Target, a WapI family immunity protein from Micrococcaceae: MKFVSRDGAIFELAVDSYQFPAREGAVFGRDADSNWLNVRGNLSLPDGRSSNFRDPCLTTWDARELADWLRSVSCGHAPSLSSNDGPGLVFDEPCLAFDAEQLEGDTAVLRVYLSLEAEPAFVVEGAHGMFENYVQLTMSLAELGRAAAEWDAEIKAYPVR

Starting design, a 63-residue minibinder: DEVDEAKDAEMRRLISKYLRYLVGIDDDETVDAIFDFALANGATLTDIKAAGRAAYEERFRAR

The site consists largely of target loops. The binder's first helix runs from target Phe20, Pro21 and Arg23 to Leu116 and Glu117, while its third helix crosses target Asp33, Trp36 and the partly acidic Val90–Pro94 loop. All structures and binding outcomes here are computed rather than measured.

## Variant 1

Binder Ala6, resting against target Phe20 from the first helix, is mutated to Trp. Predicted binding after this mutation is about the same. The indole also reaches target Pro21, without evident benefit, so the starting sequence remains the working design.

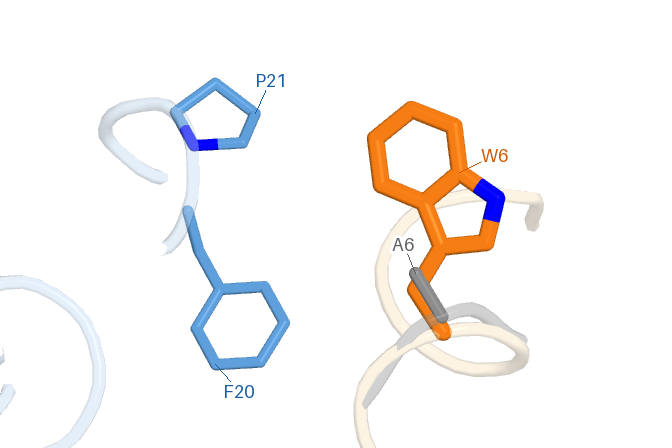
Ala6 to Trp beside target Phe20 and Pro21, with the old side chain gray, the new one orange and target residues blue. Only one of the repeated predictions is pictured each time, with dashes for its possible hydrogen bonds; a bond that most other predictions lack is treated as absent in the text.

## Variant 2

Tyr21 to Phe alters a first-helix contact with target Leu116. In the third helix, Ala50 to Val replaces a residue grazing target Asp92, and Arg53 to Phe replaces that aspartate's salt-bridge partner. In the model, these mutations leave the binder about as sticky as before, and none is kept. Phe21 still meets Leu116, Val50 contacts Asp92, and Phe53 reaches target Pro94 and Phe131, perhaps offsetting the lost charge pair.

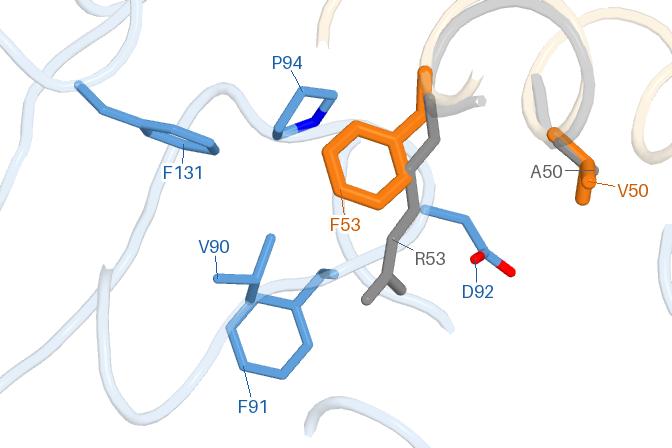
Arg53 to Phe and Ala50 to Val, with target Asp92, Pro94 and Phe131.

## Variant 3

Ala6 to Ile accompanies Lys17 to Tyr and Tyr56 to Phe. Ala6 touches target Phe20, Lys17 forms salt bridges with target Glu93 and Glu117, and Tyr56 lies against target Pro94 and Met130. The variant's predicted binding underperforms the working design. It cannot be placed reliably on the target; losing the lysine's charge is one possible cause.

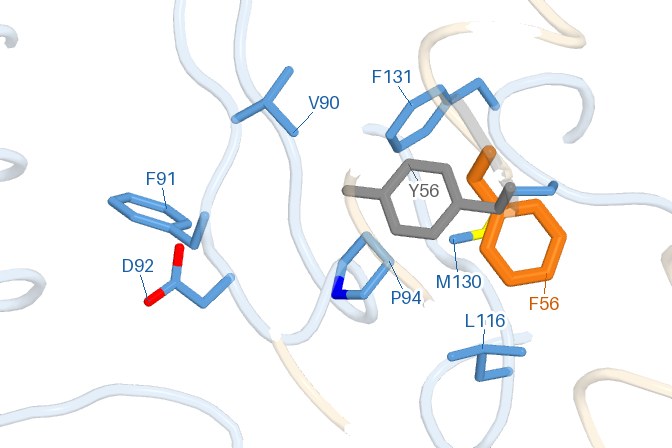
Tyr56 to Phe, with target Pro94, Leu116 and Met130.

## Variant 4

Leu45 to Val shortens a third-helix residue that touches target Phe20 and hydrogen-bonds through its backbone to target Asp33. This variant is predicted to bind more strongly and becomes the working design. Valine keeps both interactions and also nestles against Asp33, suggesting that the compact side chain fits better.

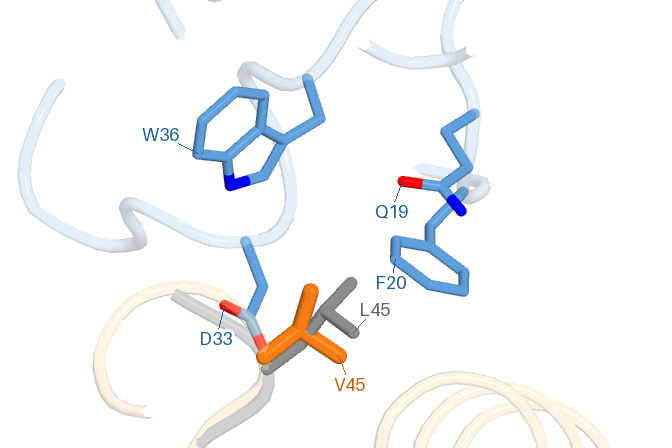
Leu45 to Val, with target Phe20, Asp33 and Trp36.

## Variant 5

Thr46 to Leu replaces a third-helix side chain that touches target Ala32 and hydrogen-bonds to Asp33 and Trp36. Following this mutation, the binder is expected to bind more weakly, so threonine stays. Leucine keeps a backbone bond to Asp33 and leans on Trp36, but the side-chain hydrogen bonds disappear, as does binder Arg13's salt bridge to target Glu117. In this background, the new packing apparently fails to compensate.

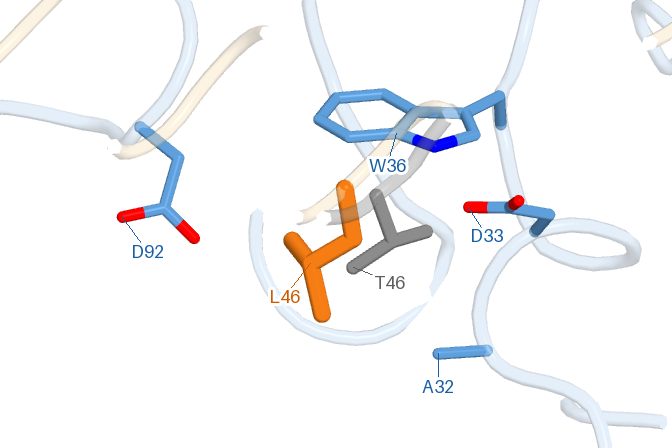
Thr46 to Leu, with target Ala32, Asp33, Trp36 and Asp92.

## Variant 6

Ala6 to Leu, Lys7 to Gln and Ala50 to Gln come together. The alanines only brush target Phe20 and Asp92, respectively; Lys7 pairs with target Asp31 but sits near the like-charged Arg23. Modelled binding afterward is stronger, and all three are carried forward. Leu6 covers target Phe20 and Pro21, while Gln7 hydrogen-bonds to Arg23 and Gln50 to Asp92. Fuller packing and relieved repulsion may both contribute, but their effects are not separated.

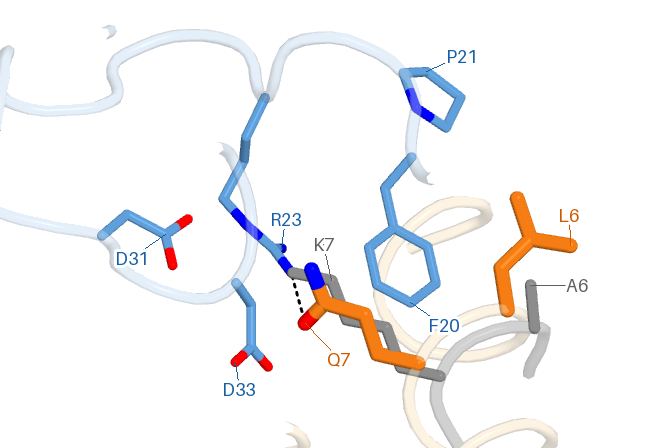
Lys7 to Gln and Ala6 to Leu, with target Phe20, Pro21 and Arg23.

## Variant 7

Val3 to Glu and Tyr21 to Leu alter opposite ends of the first helix. Val3 touches target Pro21 and Arg23; Tyr21 touches target Leu116 and hydrogen-bonds to the Met130 backbone. The pair renders the binder far less sticky in the prediction and is dropped. Glu3 keeps valine's contacts, but Leu21 scarcely reaches Leu116, and binder Leu6 loses Pro21. Loosening at both ends may be responsible.

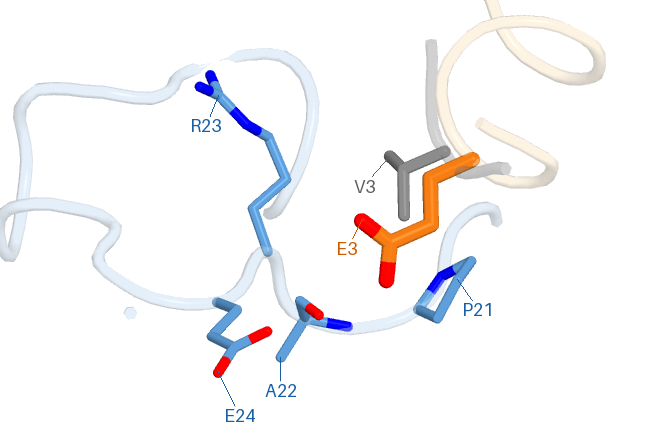
Val3 to Glu, with target Pro21, Arg23 and Glu24.

## Variant 8

Asp1 to Ser changes a terminal residue without steady target contact, while Thr46 to Leu again removes the hydroxyl that bonds to target Asp33 and Trp36. This variant's computed binding outperforms the working design, and both mutations are kept. Ser1 grazes target Arg23, and Leu46 now touches target Asp92 as well as Trp36. Since leucine alone was unfavorable earlier, the difference may reflect Ser1 or the mutations acquired in between.

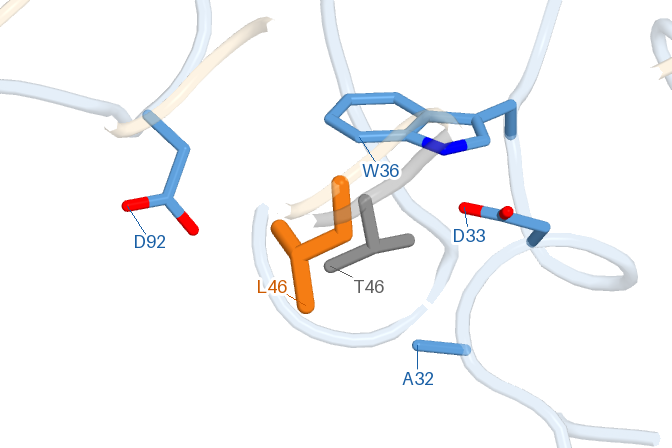
Thr46 to Leu, with target Ala32, Asp33, Trp36 and Asp92.

## Variant 9

The mutations are Glu10 to Ile, Val45 to Ile and Lys49 to Pro. Glu10 hydrogen-bonds to target Gln19, Val45 contacts target Asp33 and Trp36, and Lys49 lies along Trp36 and bonds to the target's Pro56 backbone. Following these changes, the binder is predicted to bind far more weakly. No dependable complex emerges. Proline may disrupt the third helix, although either isoleucine could also contribute.

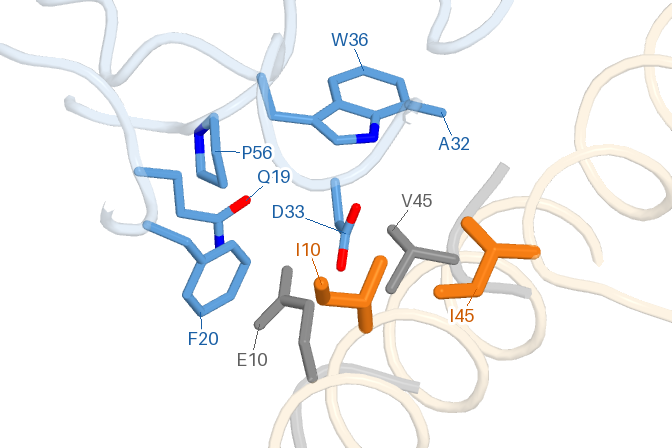
Glu10 to Ile and Val45 to Ile, with target Gln19, Phe20, Asp33 and Trp36.

## Variant 10

Arg13 to Asp joins Gln50 to Met and Arg53 to Ile. Arg13 skims target Pro56, Gln50 touches target Asp92, and Arg53 spans target Val90, Asp92 and Pro94 while bonding to the Phe91 backbone. Predicted binding afterward is much weaker. With no trustworthy binding position, the cause is uncertain, but losing positive charge plausibly hurts at an acidic site.

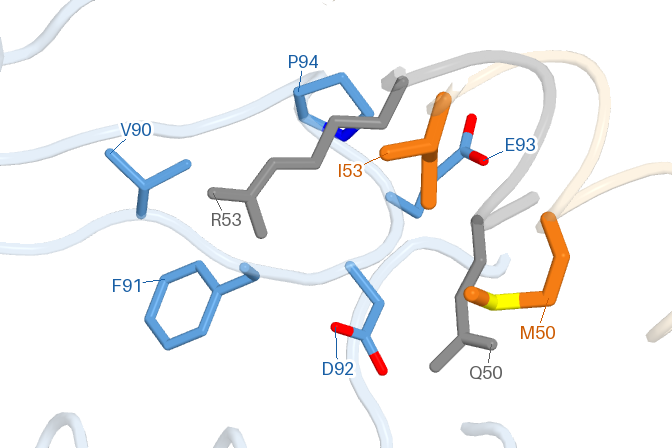
Arg53 to Ile and Gln50 to Met, with target Val90 through Pro94.

## Variant 11

Gln7 to Ser shortens a side chain contacting target Phe20 and Arg23, and Lys49 to Asn shortens one contacting target Trp36, Pro56 and Glu93. Together they make the modelled binder much less sticky. Its placement is uncertain, so insufficient reach is only a possible explanation.

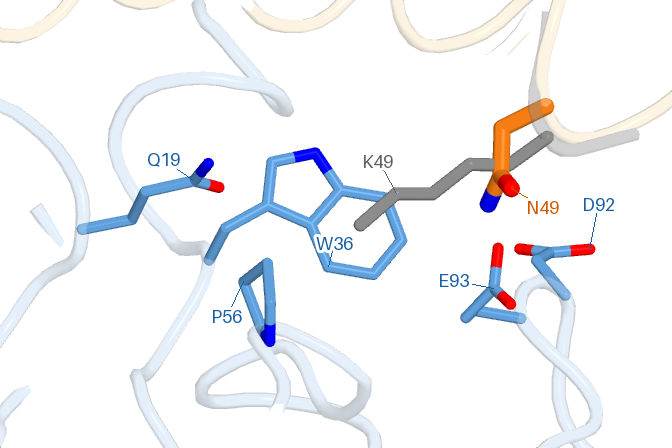
Lys49 to Asn, overlaid on the working design's pose, with target Trp36, Pro56 and Glu93.

## Variant 12

Lys49 to Asn now appears alone, replacing the lysine that bonds to the target's Pro56 backbone. The variant's predicted binding falls short of the working design's. Asparagine still touches target Trp36 but bonds to target Glu93 instead, while binder Tyr18 loses its own Glu93 bond. Lysine's length and charge seem useful, and the previous, larger drop suggests an additional cost from Ser7.

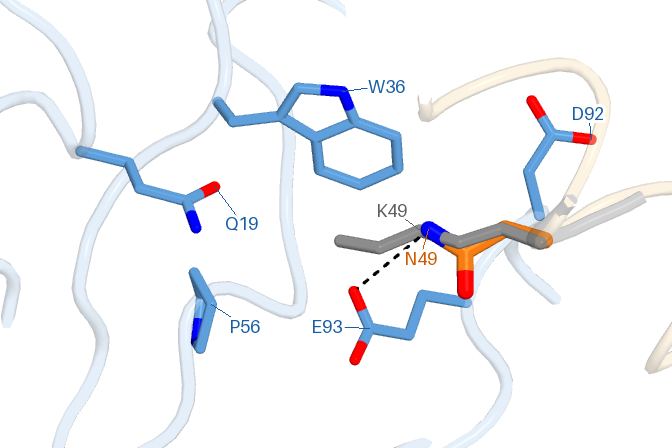
Lys49 to Asn, with target Trp36, Pro56 and Glu93.

## Variant 13

Glu10 to Asp is paired with Tyr21 to Met. Glu10 contacts target Gln19 and Phe20; Tyr21 rests on target Leu116 and Glu117 and bonds to the Leu116 backbone. The variant is expected to bind about as strongly and is not adopted. Asp10 preserves the Gln19 hydrogen bond and Met21 still touches Leu116, which apparently suffices.

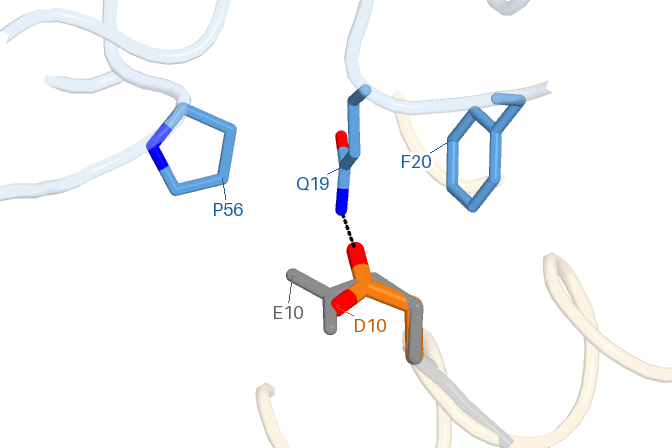
Glu10 to Asp, with target Gln19, Phe20 and Pro56.

## Variant 14

Gln7 to Arg replaces a hydrogen-bond partner of target Arg23, and Tyr21 to Phe removes the hydroxyl bonded to the target's Leu116 backbone. Following these mutations, the binder binds more weakly in the model. Arg7 gains a salt bridge to target Asp31 and a hydrogen bond to Ser34, but returns positive charge beside Arg23. That repulsion may outweigh the gains, though Phe21, which keeps only its Leu116 packing, could share the cost.

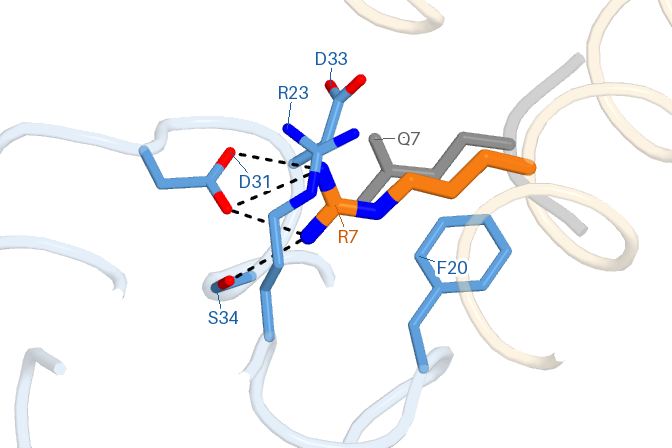
Gln7 to Arg, with target Arg23, Asp31 and Ser34.

## Variant 15

Leu6 to Glu, Leu46 to Lys and Gln50 to Pro are combined. Leu6 covers target Phe20 and Pro21, Leu46 meets target Trp36 and Asp92, and Gln50 also touches Asp92. Computed binding afterward is far weaker. The contacts do not explain this: they persist, and Lys46 adds a salt bridge to Asp92. Charge against a nonpolar patch and proline within a helix are plausible penalties.

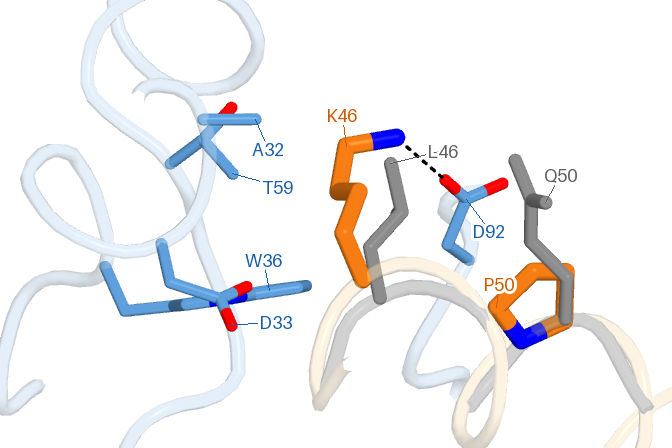
Leu46 to Lys and Gln50 to Pro, with target Trp36, Thr59 and Asp92.

## Variant 16

Tyr21 to Leu and Phe60 to Asn remove rings that touch target Leu116 and Gly129, respectively. They leave the binder's predicted stickiness roughly unchanged and are not kept. Leu21 only grazes Leu116 and Asn60 has no steady partner, so both rings appear dispensable here. This points toward Glu3 in variant 7, although the backgrounds differ.

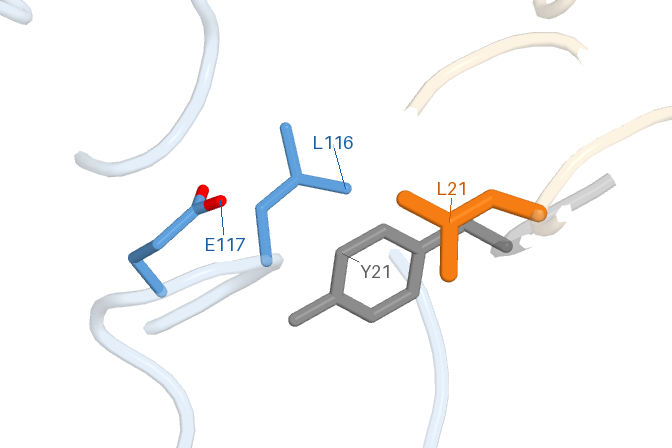
Tyr21 to Leu, with target Leu116 and Glu117.

## Variant 17

Arg53 to Glu reverses the charge of the residue lying across target Val90, Asp92 and Pro94. In predicted binding, this variant greatly underperforms the working design. Glutamate retains only Pro94 and loses the hydrogen bond to the target's Phe91 backbone, probably because it is shorter and repelled by Asp92.

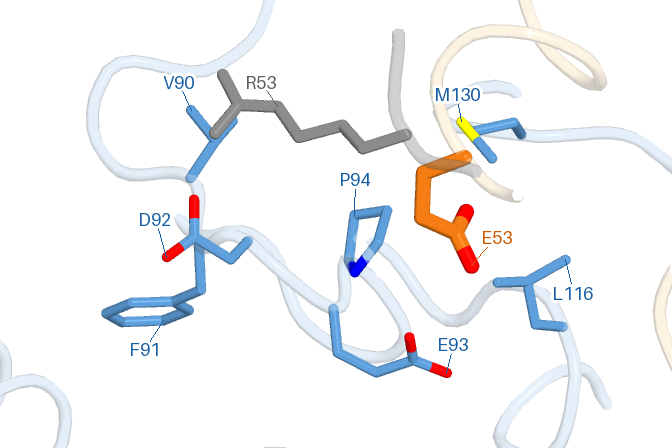
Arg53 to Glu, with target Val90, Phe91, Asp92 and Pro94.

## Final design and target preferences

The best design overall is variant 8: SEVDELQDAEMRRLISKYLRYLVGIDDDETVDAIFDFALANGATVLDIKQAGRAAYEERFRAR

It carries Ser1, Leu6, Gln7, Val45, Leu46 and Gln50, and is predicted to bind far more strongly than the starting design, with a confidently modelled interface.

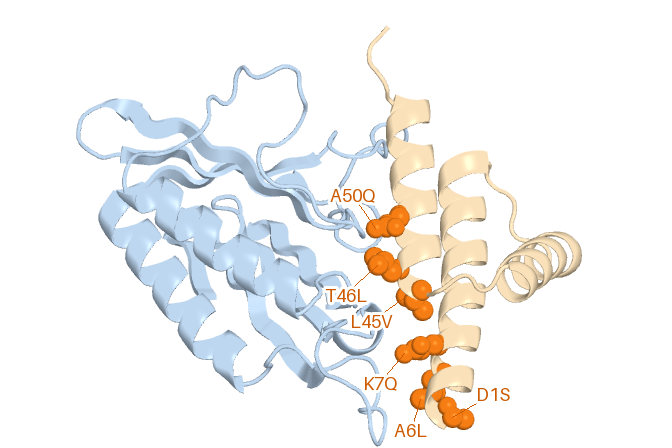
The final complex, with the target pale blue, the binder pale orange and side chains that differ from the start as orange spheres.

On the binder's first helix, the predictions favor nonpolar Val3 and Leu6 over the target's Phe20–Pro21 patch, and a neutral hydrogen-bonding Gln7 beside target Arg23. Binder Glu10 bonds to target Gln19, while Lys17 and Tyr18 engage target Glu93.

On the third helix, they favor compact Val45 against target Asp33, long, positive Lys49 along target Trp36, and Gln50 and Arg53 against the target's Asp92 loop. Phe53 is tolerated in one combination, the value of Leu46 appears to depend on context, and binder positions 21 and 60 seem permissive.

The predictions most directly disfavor an acid at binder position 53 and shortening Lys49 to Asn. Combined mutations also caution against acids at 3 and 6, positive charge at 7, and proline within the third helix.